# Fitting a minibinder to an archaeal glyoxalase-family protein

The binder covers a sheet of β-strands and its bordering loops on an archaeal protein of the glyoxalase/bleomycin resistance protein/dioxygenase superfamily. This surface mixes aromatic and methionine side chains with scattered charges, and the 65-residue binder meets it with a helix and several strands.

Target: MGLFYTSIRARDLKKSVDFYTKRMGMKVVERWSPVPGEKIVNLLSKDTGQRLRIMWYSKECEWYEPYKKGSEMDHLVFDVDDARKEYDRLVKNGAKAATKLFERPGMAMGFVKDPDGIWVGVRSEEGRKKK

Starting binder: MRFTLVPDPARRMLTITSDRGEVYTLRLFPDRAVLREGRRVVLQVDDPDDARRFRRMWADFFAYN

Here is the predicted structure of the unmutated complex.
Amino acid sequence: MGLFYTSIRARDLKKSVDFYTKRMGMKVVERWSPVPGEKIVNLLSKDTGQRLRIMWYSKECEWYEPYKKGSEMDHLVFDVDDARKEYDRLVKNGAKAATKLFERPGMAMGFVKDPDGIWVGVRSEEGRKKK
Amino acid sequence: MRFTLVPDPARRMLTITSDRGEVYTLRLFPDRAVLREGRRVVLQVDDPDDARRFRRMWADFFAYN
Repeated sequence: MGLFYTSIRARDLKKSVDFYTKRMGMKVVERWSPVPGEKIVNLLSKDTGQRLRIMWYSKECEWYEPYKKGSEMDHLVFDVDDARKEYDRLVKNGAKAATKLFERPGMAMGFVKDPDGIWVGVRSEEGRKKK
Repeated sequence: MRFTLVPDPARRMLTITSDRGEVYTLRLFPDRAVLREGRRVVLQVDDPDDARRFRRMWADFFAYN
């Protein structure tokens, strides 16, 4: 199992993307706008394989929430071989469930909370590794 | 597997269709979030604070986006 990405919120998407690309050497690998006023940018550090997801919301988006100190870090996702197995082990060992596990043929995903309330996702998908 | 995401902000809903024809709906209420396949609830978040956080994680459930 390994950390697949870290997700953060940005107040100014352009400034944030410029910082992580121009100053920190990451590469944009995907941009996504699921609903009006929401933008997601996926970044990759090629040298380490580390991924960063930046999420931004316009104030006009009904999903917008004001930033509070400490809300910049949003969630983590781990890529695991068997998400049902890892999810059940985490809950058995005392992690609080944030969601139930979502399962379908060849894929599963669910969130638990770490001891400080950070959402930690475990995800598995057949054929996902380098592909 | 790829997904097509079609938002309906007026209904606070997202329709999610896989390239194999699976269809899910995500409904966002003020105090909960509910993911369905037809009438079957496949995932629900009932804590209001958790539901607010969940609205940002639905892309994670649907891979590669």

The structures and binding effects described here are all computed, never measured. Each round alters the template, meaning the best design so far, and swaps carry forward only when the variant is predicted to improve on it.

## Round 1: p.Arg55Phe

Next to the starting template, p.Arg55Phe is predicted to bind far better, and it becomes the template. Both side chains rest on the target's Trp63 from the binder's helix, but a phenyl ring plausibly suits the indole better than a flexible, charged arginine. The whole pose also shifts, bringing binder Met1 against target Met107 and Glu125, so the gain may not be purely local.

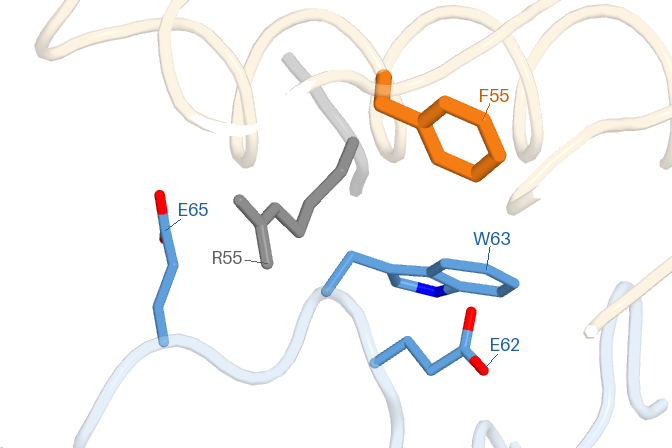
The p.Arg55Phe swap near target Glu62, Trp63 and Glu65, with the old side chain gray, the new one orange and target residues blue. These views use one predicted model apiece and draw its polar contacts as dashes; the text counts only contacts that most of the models share.

## Round 2: p.Asp50Gly

Probably, p.Asp50Gly leaves the binder holding the target far less tightly. In the loop before the helix, aspartate pairs with target Lys113 and lies against Trp119; glycine loses the salt bridge and only grazes the ring. Binder Arg53 also loses its salt bridges to target Glu65 and Asp74, suggesting that this loop helps position the helix.

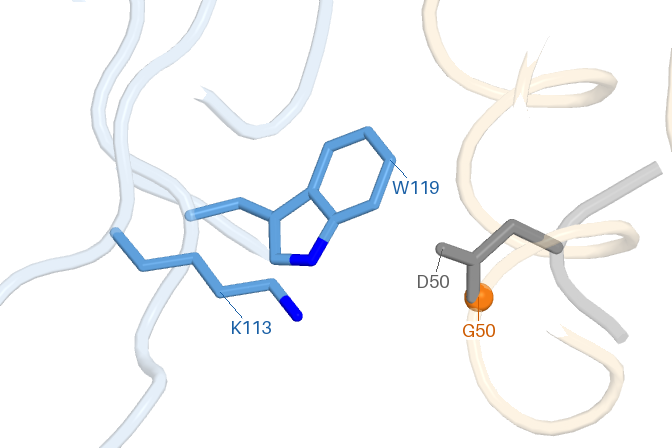
The p.Asp50Gly swap beside target Lys113 and Trp119.

## Round 3: p.Leu28Gln/p.Asp60Glu

Carrying p.Leu28Gln/p.Asp60Glu, the binder is expected to bind far worse than the template. The helical Asp60 sits near a like charge, target Glu38, whereas glutamate reaches target Ile40 and forms a salt bridge with target Arg53. On the third strand, however, polar glutamine gives up leucine's contact with target Trp63. That loss may outweigh the new bridge, though the swaps cannot be judged separately.

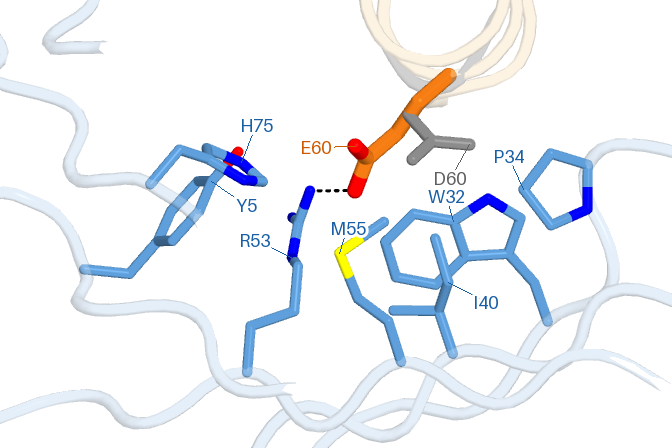
The p.Asp60Glu swap among target residues including Ile40, Arg53 and Met55.

## Round 4: p.Phe61Glu/p.Asn65Lys

In the prediction, p.Phe61Glu/p.Asn65Lys performs worse than the template. The helical Phe61 nestles among target Phe102, Met107 and Met109. Glutamate keeps only Met109 of these, turning to target Arg53, His75 and Val77, while lysine at the loosely engaged C-terminus pairs with target Glu30. The new salt bridges may not repay the lost hydrophobic packing.

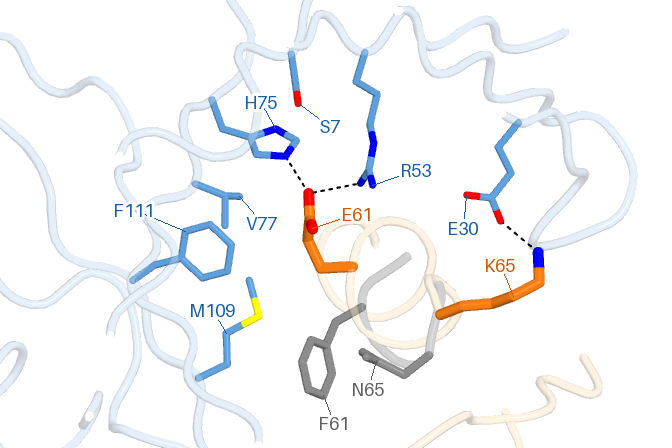
The p.Phe61Glu/p.Asn65Lys swaps with target residues including Glu30, Arg53, His75 and Met109.

## Round 5: p.Leu43Val/p.Arg53Leu

Next to the template, p.Leu43Val/p.Arg53Leu is predicted to bind far worse. In the template, Leu43 on the fifth strand touches target Lys100 and Phe102, and the helical Arg53 pairs with target Glu65 and Asp74. Valine is shorter and leucine cannot form salt bridges, so either could matter. The variant's placement is too uncertain to read new contacts from it.

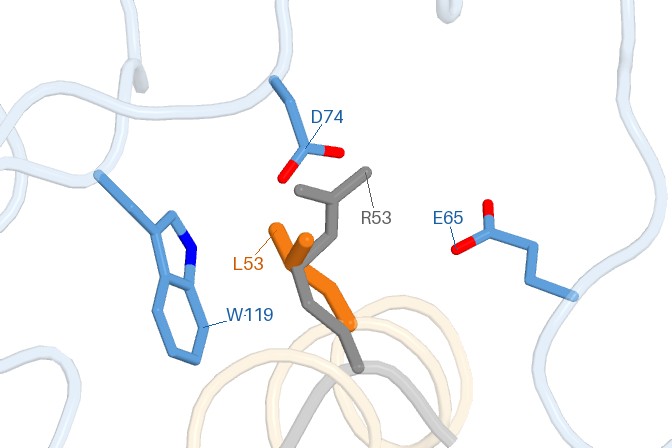
The p.Arg53Leu swap near target Glu65, Asp74 and Trp119.

## Round 6: p.Phe3Ile

Probably, p.Phe3Ile weakens binding. On the first strand, phenylalanine leans on target Met107, while isoleucine finds no lasting partner, and the backbone hydrogen bond from binder Met1 to target Glu125 disappears. Hydrophobicity alone seems insufficient here; the ring's reach probably matters.

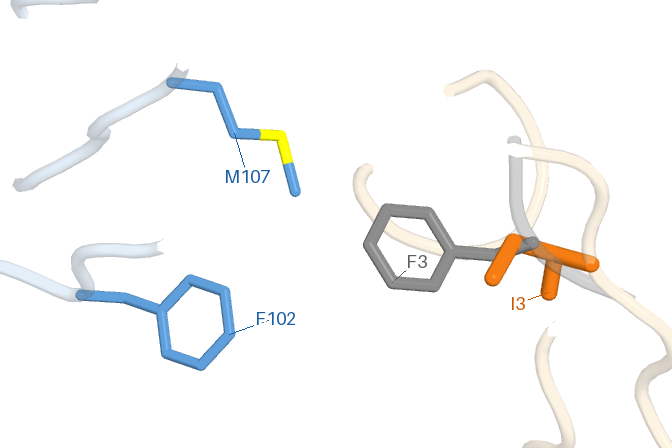
The p.Phe3Ile swap near target Phe102 and Met107.

## Round 7: p.Leu43Val

Carrying p.Leu43Val alone, the binder is modelled to bind far worse than the template. Valine still touches target Lys100 but falls short of Phe102, and binder Trp58 loses contact with target Gly110. Leucine's extra carbon apparently helps complete this hydrophobic cluster. This swap could account for much of round 5's loss, without clearing its partner.

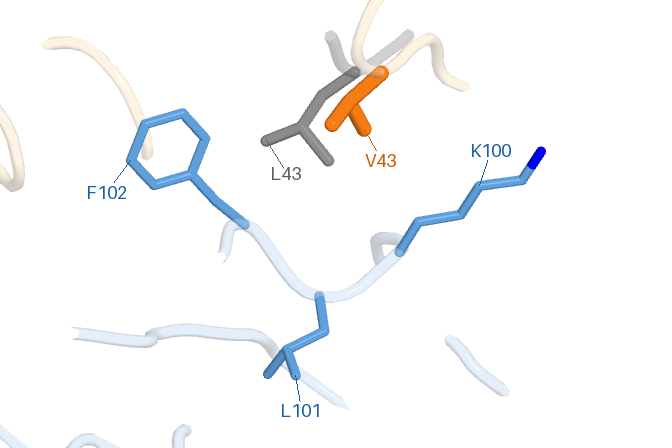
The p.Leu43Val swap beside target Lys100, Leu101 and Phe102.

## Round 8: p.Leu35Met/p.Arg56Phe

Against the target, p.Leu35Met/p.Arg56Phe is predicted to perform far worse than the template. Methionine on the fourth strand preserves leucine's contact with target Phe102. On the helix, phenylalanine lies against target Tyr57, Trp63 and Tyr64, but forfeits arginine's hydrogen bond to Tyr57 and salt bridges to Glu65 and Asp74. Leaving those target acids without this partner is the likelier cost, although neither swap is tested alone.

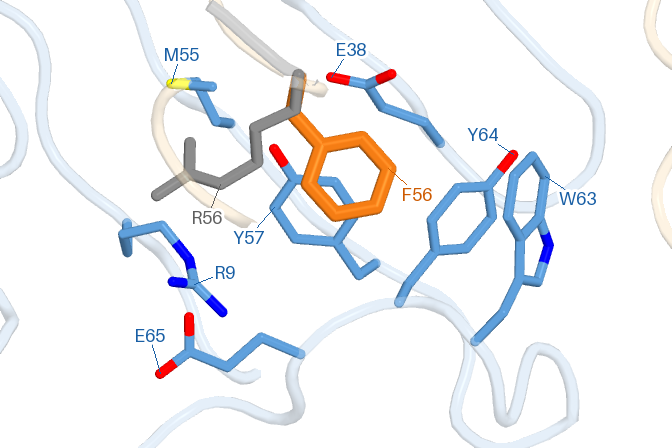
The p.Arg56Phe swap among target residues including Tyr57, Trp63, Tyr64 and Glu65.

## Round 9: p.Phe61Ile/p.Tyr64His

Compared with the template, p.Phe61Ile/p.Tyr64His has weaker predicted binding. Isoleucine keeps target Met107 and Met109 but trades Phe102 for Phe111. In the binder's tail, histidine retains tyrosine's contact with target Trp32 and adds a hydrogen bond to Glu30. As in round 4, position 61 parts from target Phe102, a plausible cause that the second swap leaves unproven.

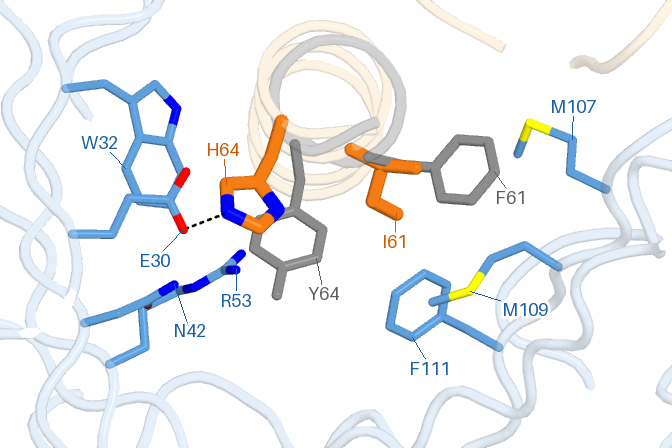
The p.Phe61Ile/p.Tyr64His swaps with target residues including Glu30, Trp32, Met107, Met109 and Phe111.

## Round 10: p.Asp60His

Most likely, p.Asp60His loosens the binder's grip. Histidine replaces the like-charge encounter with target Glu38 with a hydrogen bond, and touches target Pro34, Ile40 and Met55. These local gains do not explain the result. Binder Met1, Arg52 and Arg53 all lose hydrogen bonds involving backbone atoms, so the bulkier ring may unsettle the wider fit.

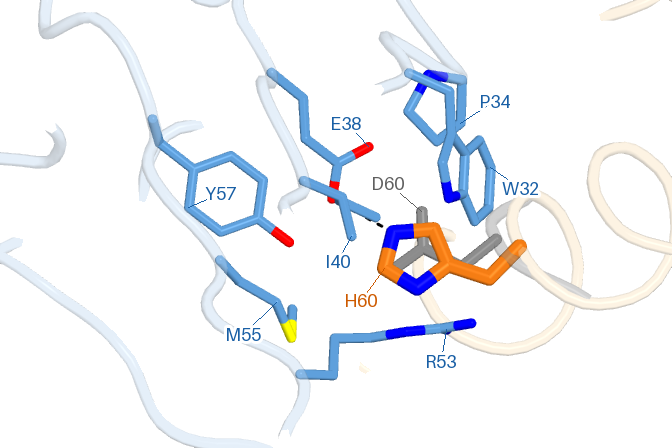
The p.Asp60His swap among target residues including Pro34, Glu38, Ile40 and Met55.

## Round 11: p.Pro7Tyr

Carrying p.Pro7Tyr, the binder is predicted to bind better, and this becomes the template. On the first strand, proline touches only target Pro36; tyrosine keeps that contact and extends to Trp63, while binder Leu28 picks up target Glu62. Covering more of the tryptophan probably helps. The backbone hydrogen bonds of binder Met1 and Arg53 vanish here too, so their loss need not signal a poorer design.

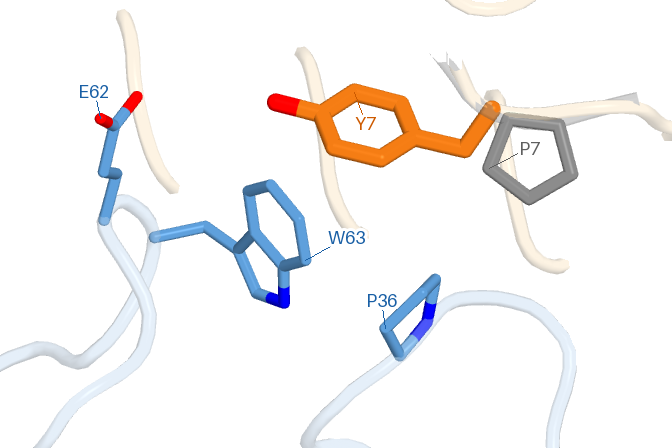
The p.Pro7Tyr swap beside target Pro36, Glu62 and Trp63.

## Round 12: p.Arg27Gln

Against the target, p.Arg27Gln is expected to perform worse than the template. Neither side chain at this third-strand position makes a persistent contact with the target, so the interface offers no explanation. An effect on the binder's own fold or overall charge is possible.

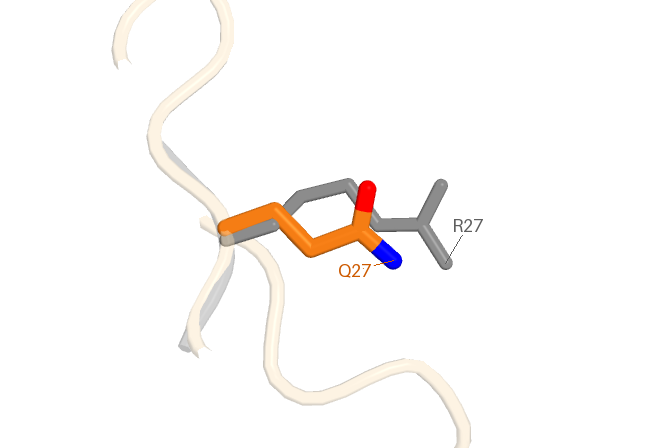
The p.Arg27Gln swap, with no target residue close enough to draw.

## Round 13: p.Asp50Glu/p.Ala63Ser

Next to the template, p.Asp50Glu/p.Ala63Ser is predicted to bind better, and both swaps carry forward. Glutamate keeps the salt bridge to target Lys113 while letting go of Trp119, which suggests that glycine's problem in round 2 was more the missing charge than the missing packing. At the helix's end, serine retains alanine's contact with target Pro34 and turns packing against Trp32 into a hydrogen bond. Either swap could supply the gain.

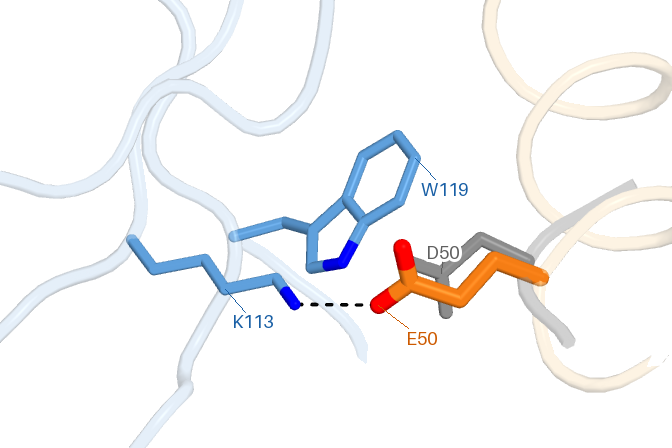
The p.Asp50Glu swap beside target Lys113 and Trp119.

## Round 14: p.Trp58Phe

Probably, p.Trp58Phe leaves the binder less tightly bound. From the middle of the helix, tryptophan spans target Thr99, Phe102, Met109, Gly110 and Phe111. Phenylalanine no longer reaches Gly110 or Phe111, so the smaller ring appears to underfill this broad hydrophobic patch.

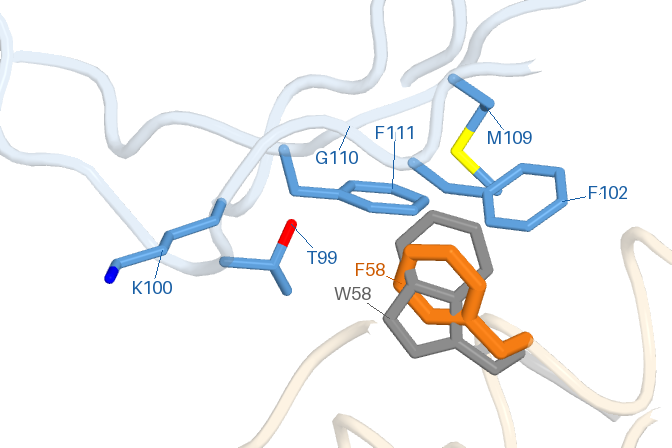
The p.Trp58Phe swap among target residues including Thr99, Phe102, Met109, Gly110 and Phe111.

## Round 15: p.Arg52Tyr/p.Phe61Trp

Carrying p.Arg52Tyr/p.Phe61Trp, the binder is computed to bind far worse than the template. At the helix's start, tyrosine moves arginine's hydrogen bond from the backbone of target Tyr64 to that of Trp63 and lies along the loop to Glu65. Tryptophan keeps phenylalanine's partners, target Phe102, Met107 and Met109. The contacts give no clear reason for the drop; crowding by either ring, or lost positive charge near an acidic loop, might contribute.

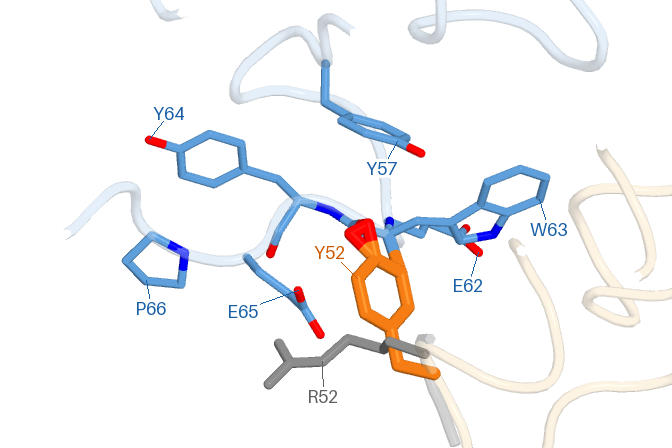
The p.Arg52Tyr swap along the target loop from Glu62 to Pro66, with Tyr57 also drawn.

## Round 16: p.Asn65Asp

In the prediction, p.Asn65Asp performs worse than the template. The terminal asparagine only brushes target Arg128, whereas aspartate makes backbone hydrogen bonds with Arg128 and Lys131. Those additions do not account for a loss, though bonds between chain ends may be too mobile to count for much.

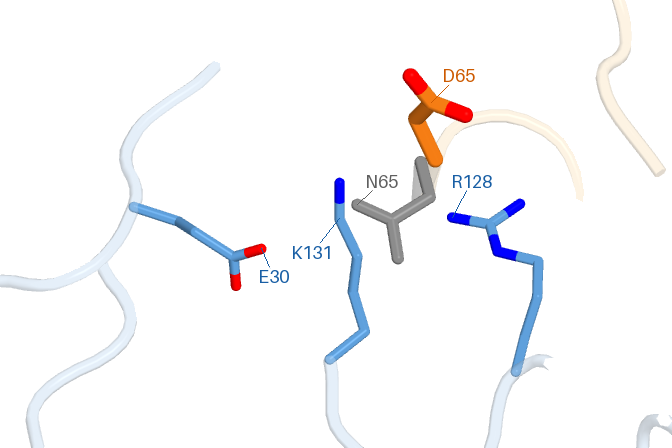
The p.Asn65Asp swap near target Glu30, Arg128 and Lys131.

## Round 17: p.Arg53Asn

Relative to the template, p.Arg53Asn is predicted to bind worse. Arginine forms salt bridges with target Glu65 and Asp74 and hydrogen-bonds to the Asp74 backbone; short, neutral asparagine keeps only the contact with target Trp119. Binder Arg56 loses its bridge to Glu65 as well, suggesting that the two arginines engage this acidic patch together.

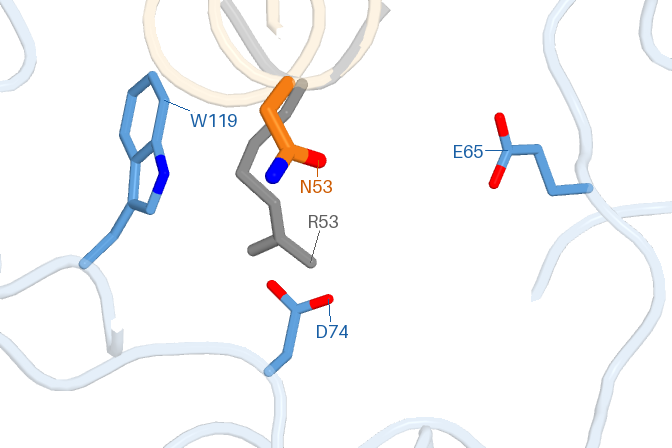
The p.Arg53Asn swap near target Glu65, Asp74 and Trp119.

## Round 18: p.Met1Gln/p.Arg52Lys

Probably, p.Met1Gln/p.Arg52Lys leaves binding about as tight, and the template stands. Glutamine drops the N-terminal methionine's contacts with target Met107 and Glu125. Lysine stays on target Trp63 but lacks arginine's hydrogen bond to the target Tyr64 backbone. These contacts may be dispensable, or offset by new ones from binder Arg2, Arg20 and Asn65.

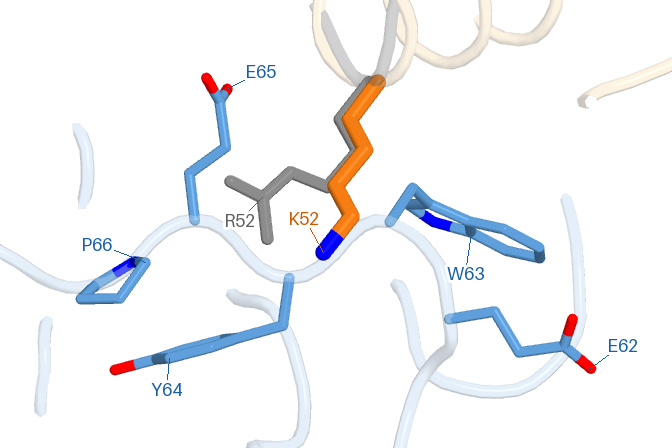
The p.Arg52Lys swap along the target loop from Glu62 to Pro66.

## The resulting design

The best design is the round 13 template, p.Pro7Tyr/p.Asp50Glu/p.Arg55Phe/p.Ala63Ser. It is predicted to bind far better than the starting binder, with a confidently modelled interface.

Final binder: MRFTLVYDPARRMLTITSDRGEVYTLRLFPDRAVLREGRRVVLQVDDPDEARRFFRMWADFFSYN

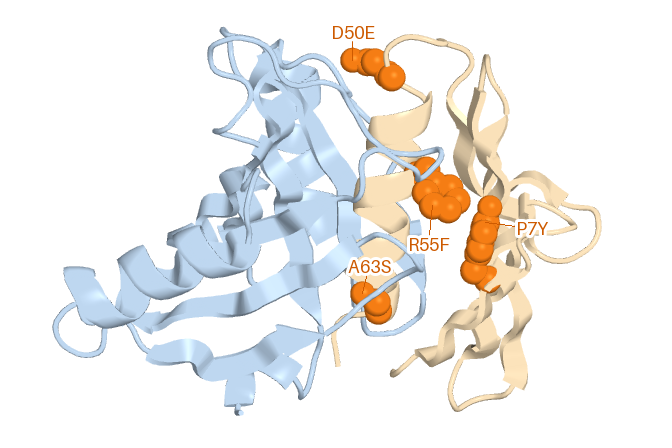
The whole final complex, with the target pale blue, the binder pale orange and side chains that differ from the start as orange spheres.

## What this target wants

The predictions favor generous hydrophobic cover in two places. Around target Trp63, they favor aromatic rings at binder positions 7 and 55, alongside Leu28. Across target Phe102, Met107, Met109 and Phe111, they favor the binder's Phe3, Leu43 and Trp58, each of which fares worse when made smaller. Binder Phe61 also seems worth keeping, though it is only ever changed in company.

Between these patches, the predictions favor matched charges: arginines at binder position 53 and probably 56 for target Glu65 and Asp74, and an acid at position 50 for target Lys113. Serine fits at binder position 63 beside target Trp32, and positions 1 and 52 tolerate glutamine and lysine together.

The changes to avoid are those that shorten the hydrophobic anchors or remove these charges. Extra contacts alone are a poor guide: histidine at binder position 60 and aspartate at 65 both add hydrogen bonds yet lower predicted binding.